# Changing a minibinder against a mycobacterial excisionase

A single tyrosine, the only one in the chain, sits on a helix of this target, an excisionase from Mycobacteriaceae. Its ring offers a surface for nonpolar packing, while its hydroxyl can form hydrogen bonds.

The target sequence, which may be one domain of the protein, is: MNPADFDRITVVLAELDRDGIRTPTYETVLRWAKVGKVRAVNVGANRFLVHRNDVRGMVTPKPLAGGAA

The starting design is a helical minibinder of 93 residues: MSEEERRRERRREALKRYKAYSKRHKAFLKKVEEFKRKKKAGKASKKEYLALAKEGEELQGEIMRILHMLDASVEVKDKALDEYYKIGDELAA

Predicted complex (target, then binder):
């Protein structure tokens, strides 16, 4: 685990917004962290650090039928 | 119509939601203080804890939506979240 890959949801969303990427709501990312759709570290009651690349992957269009290459 | 008008409308809507949020937030804080007193007296229930935790999550989501509509900075958003983080810790303790 590289700690530099994790950050507060607010920070990760701000990074995506600066890059011009459609951002989900804070509540959506929080839910992803809770259900394990993105790697996350629970650091308190309802408080998570989330993996920035996993969040980006959730909002990036998926390749069709691809996977092997 | 114009981008300026759209921005003004969004800001107006956000402030309207904030007024409603502010009323809910004040009522919620009173409930938190009542719960803390009951907990100190050994009279708090798990049911009360869960209800407050859920209400806190709902209010947290609402303020984050409002702040997003206002184009608030990360620092402003994190400051608002810190309040809910502290409350969550207090309820769980």
């Amino acid at each position: 685990m590289n700690p530099a890959d994790f950050d507060r949801i607010t920070v990760v969303l701000a990074e995506l917004d600066r890059d011009g990427i459609r951002t989900p709501t804070y509540e959506t990312v929080l839910r992803w962290a809770k259900v394990g759709k993105v790697r996350a570290v629970n650091v308190g009651a309802n408080r998570f650090l989330v993996h920035r690349n996993d969040v980006r992957g959730m909002v990036t269009p998926k390749p069709l039928a691809g996977g092997a290459a | 119509m114009s981008e300026e008008e759209r921005r003004r409308e969004r800001r107006r809507e956000a402030l309207k939601r904030y007024k409603a949020y502010s009323k809910r937030h004040k009522a919620f804080l009173k409930k938190v203080e009542e719960f803390k007193r009951k907990k100190k007296a050994g009279k708090a229930s798990k049911k009360e804890y869960l209800a407050l935790a859920k209400e806190g999550e709902e209010l947290q989501g609402e303020i984050m939506r409002i702040l997003h509509m206002l184009d608030a900075s990360v620092e402003v958003k994190d400051k608002a979240l810190d309040e809910y983080y502290k409350i969550g810790d207090e309820l769980a303790a």

All structures and effects described here are computed predictions, and none has been confirmed by experiment. The starting design has no reliably predicted position on the target. Each variant is made from the best design so far, and its changes are kept only if it improves on that design.

## M64L + D78E

What happens when M64 in binder helix 2 becomes leucine and D78 in helix 3 becomes glutamate?

The pair is expected to reduce affinity. Both changes are conservative, preserving a nonpolar side chain and a negative charge respectively. Neither the start nor the variant docks convincingly, so contacts cannot explain the difference.

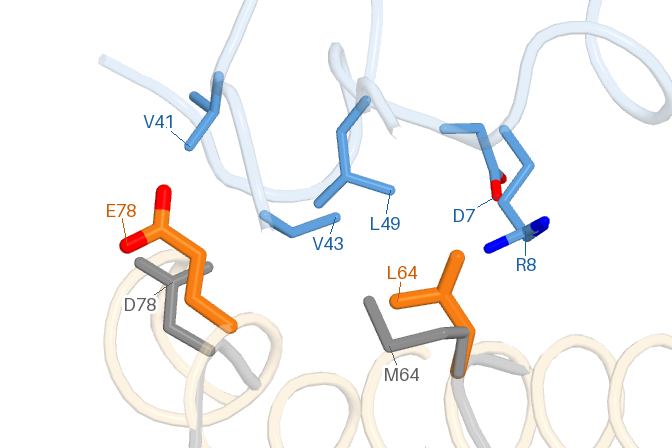
M64L + D78E near target D7, R8, V41, V43 and L49, with the old binder laid onto the new pose, old side chains gray, new ones orange and target residues blue. Each close-up shows one of several predicted models, with close polar atoms joined by dashes; a bond that most other predictions lack is treated as absent in the text.

## E57L + Y85F

How does the binder fare with leucine at position 57 in helix 2 and phenylalanine at 85 in helix 3?

Affinity is expected to fall. The variant sheds a charge and a hydroxyl, but its placement remains uncertain, and neither change can be blamed separately.

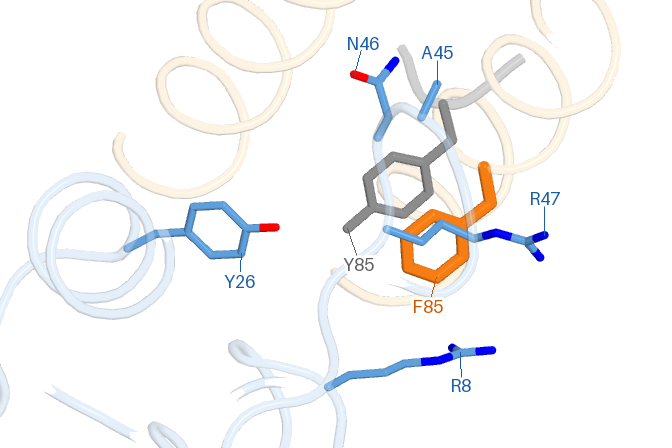
Y85F with target R8, Y26, A45, N46 and R47.

## D78E + D89Q

What if one aspartate in binder helix 3 becomes glutamate and another becomes glutamine?

These changes are also expected to reduce affinity. One acid grows longer and the other gives way to a neutral amide, but there is no dependable interface in which to interpret them.

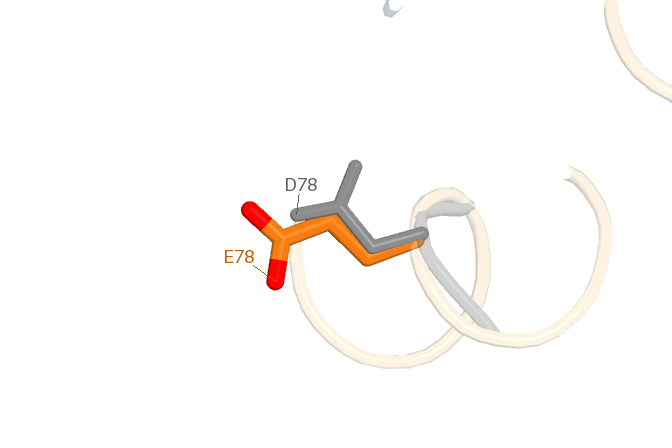
D78E, with the old binder laid onto the new pose and no target residue close enough to draw.

## K77E + G88L

What follows from reversing the charge at binder position 77 and putting leucine at 88, both in helix 3?

A reduction in affinity is expected. Leucine generally suits a helix better than glycine, yet this variant still finds no clear place on the target, leaving the cause unknown. The starting design remains the best design so far.

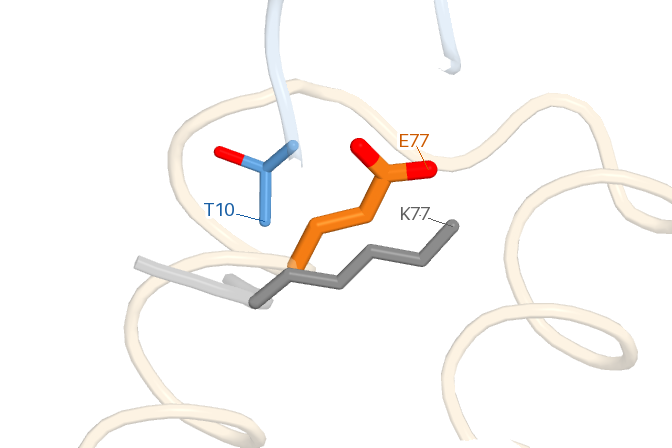
K77E beside target T10.

## Y49K + H68K + G88S + D89E

What is the effect of two new lysines in binder helix 2, together with a serine and a glutamate in helix 3?

The combination is expected to enhance affinity, and all four changes are carried forward. The binder now takes up a credible position. Its K68 hydrogen-bonds to target T23, including the backbone, as suits a long, flexible hydrogen-bond donor. Binder S88 grazes target A45 and N46, binder E89 grazes target A45 and R47, and binder K49 makes no consistent contact. K68 has the clearest interaction, but the gain cannot be assigned to any one change.

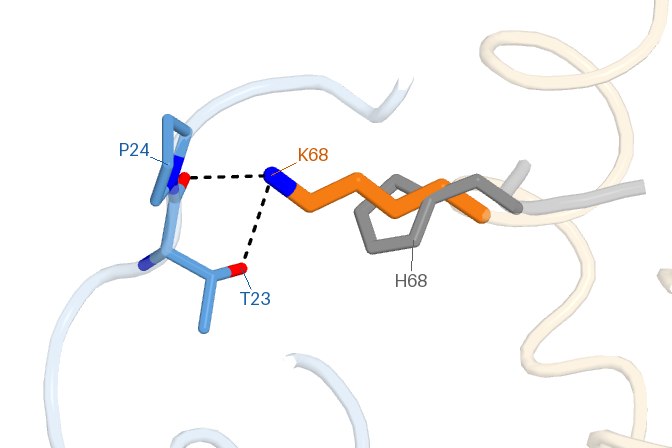
H68K with target T23 and P24.

## R65K + L81M

How does the design respond to lysine for R65 in helix 2 and methionine for L81 in helix 3?

This pair is expected to reduce affinity sharply. Beforehand, binder R65 rests against target T25 and forms a salt bridge with target E27, while binder L81 lies against the target's tyrosine, Y26. Afterwards, the binder cannot be placed reliably. Charge and nonpolar character are preserved, which suggests that shape matters at one or both positions.

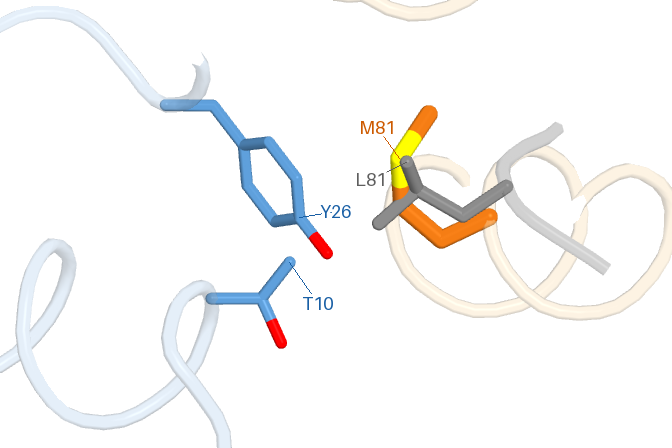
L81M with target T10 and Y26.

## D78E

What does lengthening the acid at binder position 78 by one methylene do on its own?

A large reduction in affinity is expected. From helix 3, D78 forms a salt bridge with target R8 and both hydrogen-bonds to and presses against target T10. With glutamate, the docking becomes uncertain. Since the charge is unchanged, the likely explanation is reach: the shorter acid fits both partners at once.

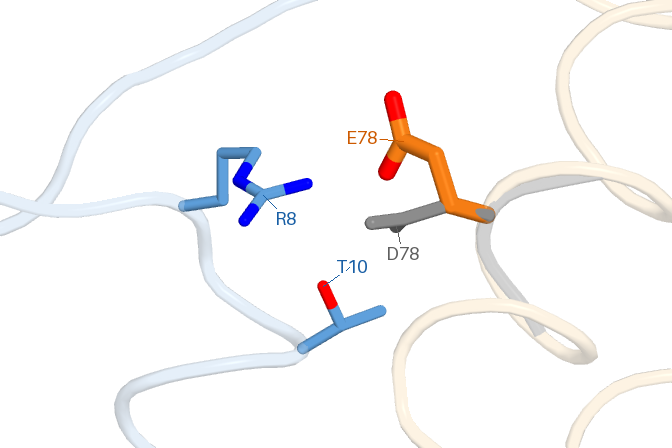
D78E with target R8 and T10, the variant laid onto the earlier design's pose.

## R65V + E89P

What happens with valine at binder position 65 in helix 2 and proline at 89 in helix 3?

Together they are expected to reduce affinity greatly, and no trustworthy complex emerges. Valine cannot reproduce the salt bridge from binder R65 to target E27. Proline replaces a residue only lightly touching target A45 and R47, but it may distort the helix. Either change could be responsible.

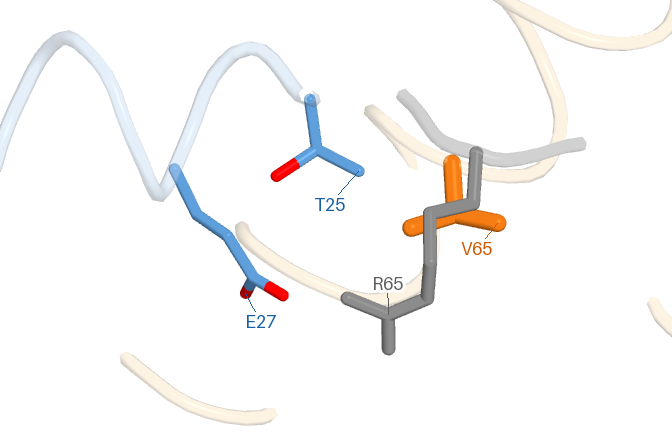
R65V with target T25 and E27, the variant laid onto the earlier design's pose.

## L81F

How does an aromatic ring compare with leucine at position 81 in binder helix 3?

The ring is expected to reduce affinity substantially. L81 nestles against target Y26, whereas the F81 variant has no settled position. Aromatic rings can pack well together, but this space probably suits leucine's smaller, branched shape.

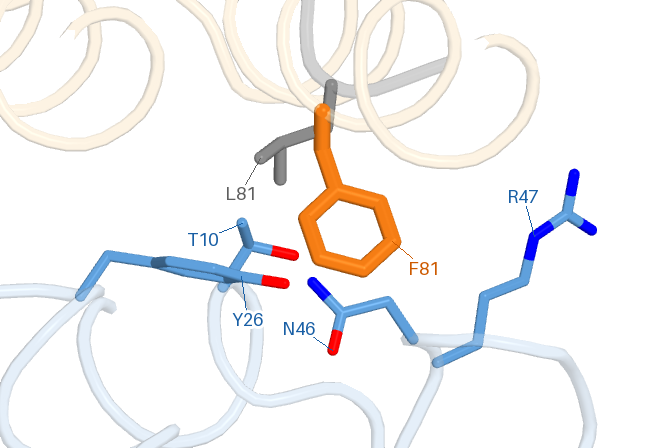
L81F with target T10, Y26, N46 and R47, the variant laid onto the earlier design's pose.

## L81R

What about arginine at the same binder position?

Expected affinity again drops steeply. The leucine contact with target Y26 gives way to an unresolved interface. A long, charged side chain is plausibly costly to bury here, and the phenylalanine result suggests that shape matters as well as polarity.

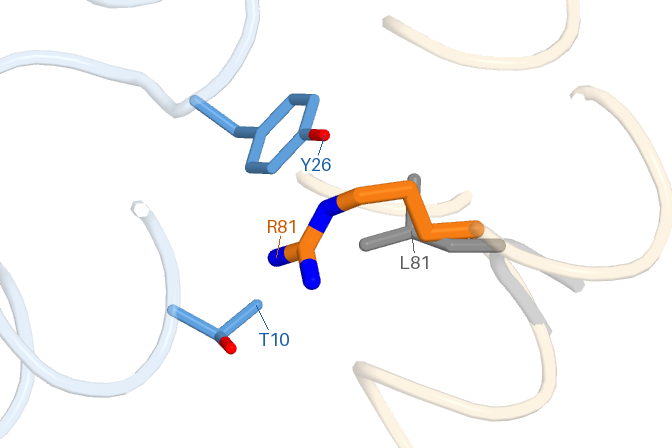
L81R with target T10 and Y26, the variant laid onto the earlier design's pose.

## E89L

What if E89, near the end of binder helix 3, becomes leucine?

The change is expected to reduce affinity by a wide margin. E89 only brushes target A45 and R47, yet with leucine the binder loses its defined placement. Such light contacts do not explain so large an effect, although longer-range attraction between the acid and target R47 may contribute.

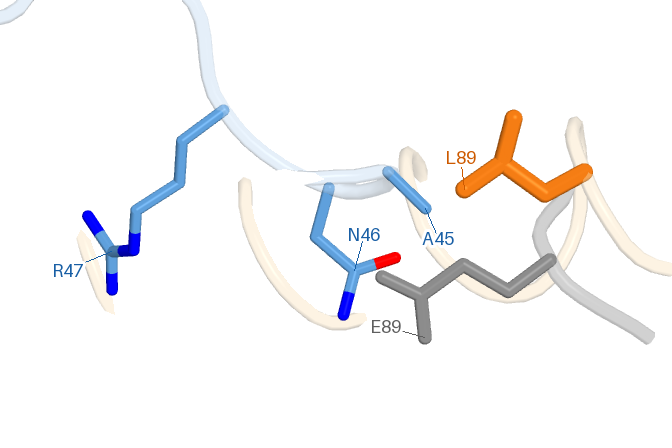
E89L with target A45, N46 and R47.

## A20E + E57M

What comes of glutamate at binder position 20 in helix 1 and methionine at 57 in helix 2?

Enhanced affinity is expected, so both changes are kept. Position 20 has no consistent target contact before or after. Position 57 trades a salt bridge with target K34 for glancing contacts with target L30, K34 and N46, and binder S88 gains a hydrogen bond to target N46. Flexible methionine may let the helices settle differently, but this variant does not separate the two changes.

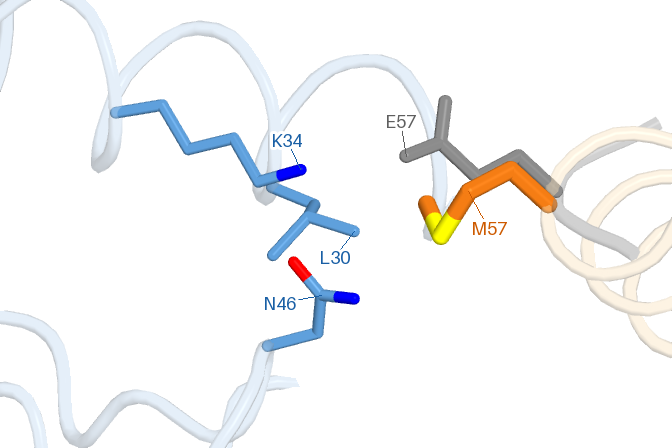
E57M with target L30, K34 and N46.

## S88W

How does the design fare when S88 in binder helix 3 becomes tryptophan?

In this design, the change is expected to reduce affinity severely. Serine sits against target A45 and hydrogen-bonds to target N46, while the tryptophan variant cannot be docked with confidence. The bulky ring may be hard to accommodate among the binder's present side chains.

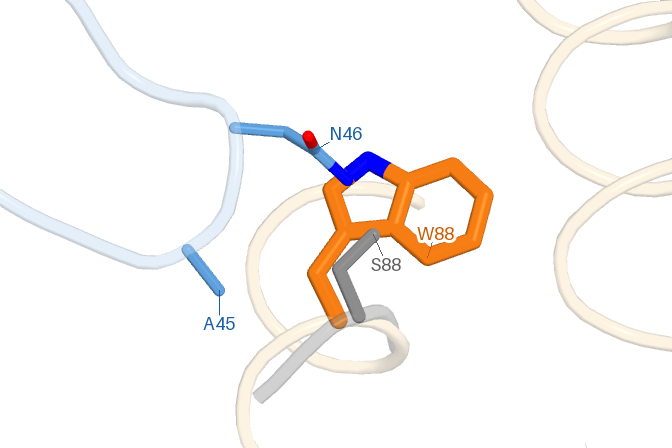
S88W with target A45 and N46, the variant laid onto the earlier design's pose.

## Y85F

What does removing the hydroxyl from Y85 in binder helix 3 do on its own?

It is expected to enhance affinity, and F85 joins the best design so far. The ring still lies against target N46 and R47 but gives up its hydrogen bond to target Y26. Elsewhere, binder Q60 gains a hydrogen bond to target E27 as binder R65 loses its salt bridge to that residue, and binder K68 holds target T23 only through the backbone.

The hydroxyl may constrain the ring to a less favorable position. The earlier unfavorable variant containing Y85F also carries E57L and lacks a defined interface, so it is a different test.

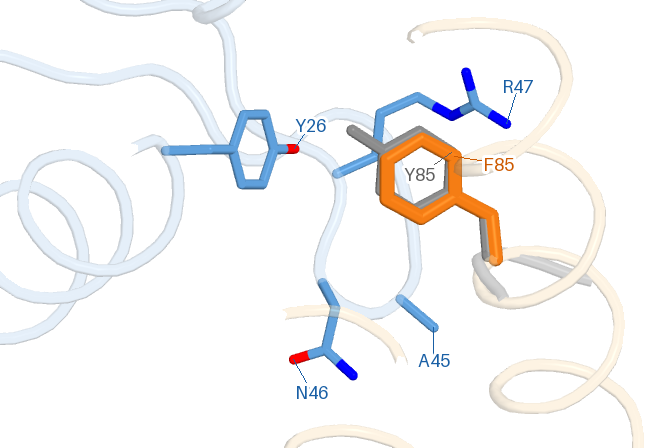
Y85F with target Y26, A45, N46 and R47.

## M57E

What happens if position 57 in binder helix 2 returns to glutamate?

The reversal is expected to reduce affinity, so methionine stays. Its light contacts with target E27, L30, K34 and N46 give way to a salt bridge with K34, and binder R65 regains its bridge to target E27. However, the hydrogen bonds from binder Q60 to target E27 and from binder S88 to target N46 disappear. The restored salt bridges apparently do not repay this rearrangement.

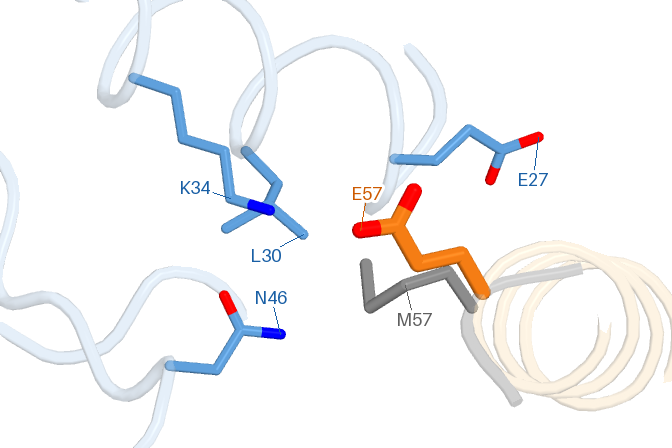
M57E with target E27, L30, K34 and N46.

## G61N + F85Y

What is the result of asparagine at binder position 61 in helix 2 and tyrosine at 85 in helix 3?

A large loss of affinity is expected. Where G61 scarcely meets target E27, N61 packs against it and hydrogen-bonds to it, while binder Q60 loses its own bond there. Binder Y85 recovers its hydrogen bond to target Y26, and binder M57 settles against target L30.

The added contacts do not account for the outcome. Asparagine may compete with Q60, and the hydroxyl undoes a favorable change, but their shares are unknown.

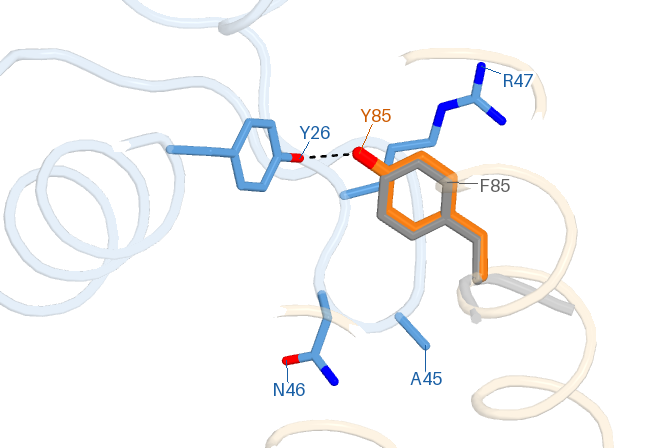
F85Y with target Y26, A45, N46 and R47.

## L81F + D82E

How does the binder respond when neighbors in helix 3 grow, L81 to phenylalanine and D82 to glutamate?

The pair is expected to reduce affinity strongly. L81 contacts target Y26 and D82 forms a salt bridge with target R47, but the variant has no dependable docking. Because L81F alone is damaging in an earlier design, it may be sufficient here, leaving the effect of D82E unknown.

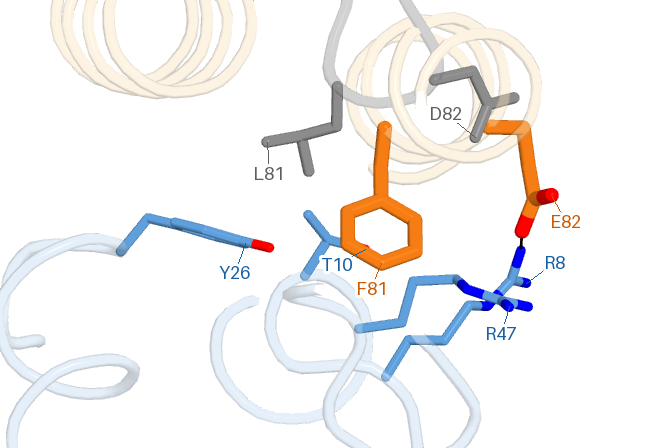
L81F + D82E with target R8, T10, Y26 and R47.

## M57E + S88W

What happens when glutamate at binder position 57 in helix 2 accompanies tryptophan at 88 in helix 3?

Together they are expected to enhance affinity, and both are kept. W88 replaces serine's hydrogen bond to target N46 with packing across target A45 and N46. Binder E89 gains a hydrogen bond to the backbone of target A45, binder F85 stops packing against target N46, and binder E57 only skims target K34.

M57E alone is unfavorable in this same design, so tryptophan helps when E57 and F85 are present. Its earlier failure comes alongside M57 and Y85. Either difference might allow the broad ring to lie against the target loop.

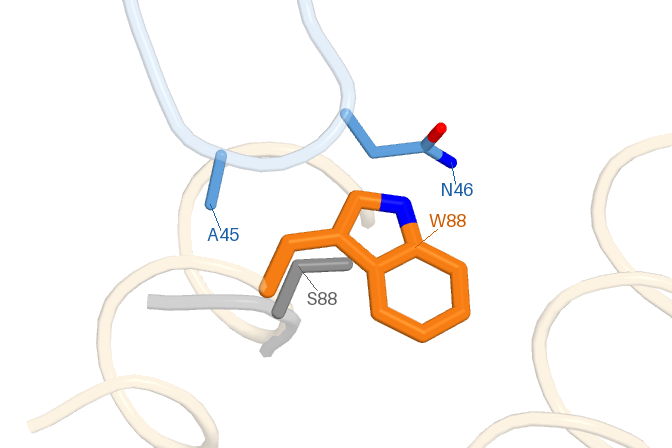
S88W with target A45 and N46.

## What this target wants from a binder

The M57E + S88W variant is the best overall, with far higher predicted affinity than the start and a confidently modelled interface. Its net changes are A20E + Y49K + H68K + Y85F + G88W + D89E.

Its sequence is: MSEEERRRERRREALKRYKEYSKRHKAFLKKVEEFKRKKKAGKASKKEKLALAKEGEELQGEIMRILKMLDASVEVKDKALDEYFKIWEELAA

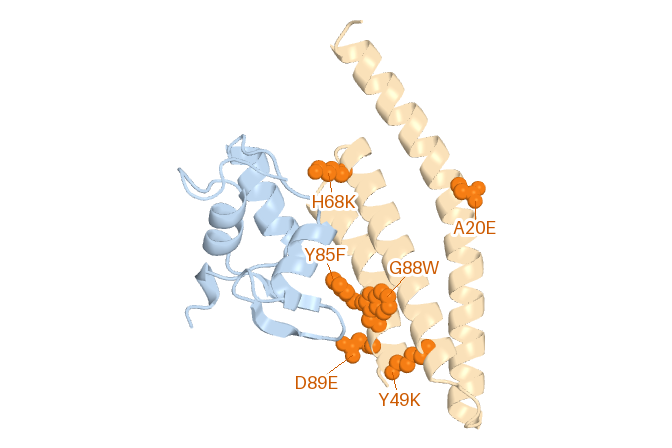
The whole final complex, with the target pale blue, the binder pale orange and side chains that differ from the start as orange spheres.

The predictions favor nonpolar packing around target Y26, supplied by binder M64 and L81. Nearby, they favor a short acid, binder D78, engaging target R8 and T10, with binder V74 also resting on that threonine. Hydrogen-bond donors extend the interface along helix 2, where binder Q60 reaches target E27 and binder K68 reaches the backbone of target T23.

Along target A45, N46 and R47, the preferred binder residues are phenylalanine at 85, glutamate at 89 and tryptophan at 88, the last favored only in the design that also has E57 and F85.

The predictions argue against lengthening binder D78, replacing L81 with an aromatic or positively charged residue, restoring the hydroxyl at 85, or putting leucine at 89. Replacements of R65, methionine at 81, asparagine at 61 and proline at 89 fare poorly only as parts of pairs, so the case against each is weaker. Extra salt bridges or hydrogen bonds do not guarantee higher predicted affinity, and a side chain disfavored in one design can be favored once other positions change.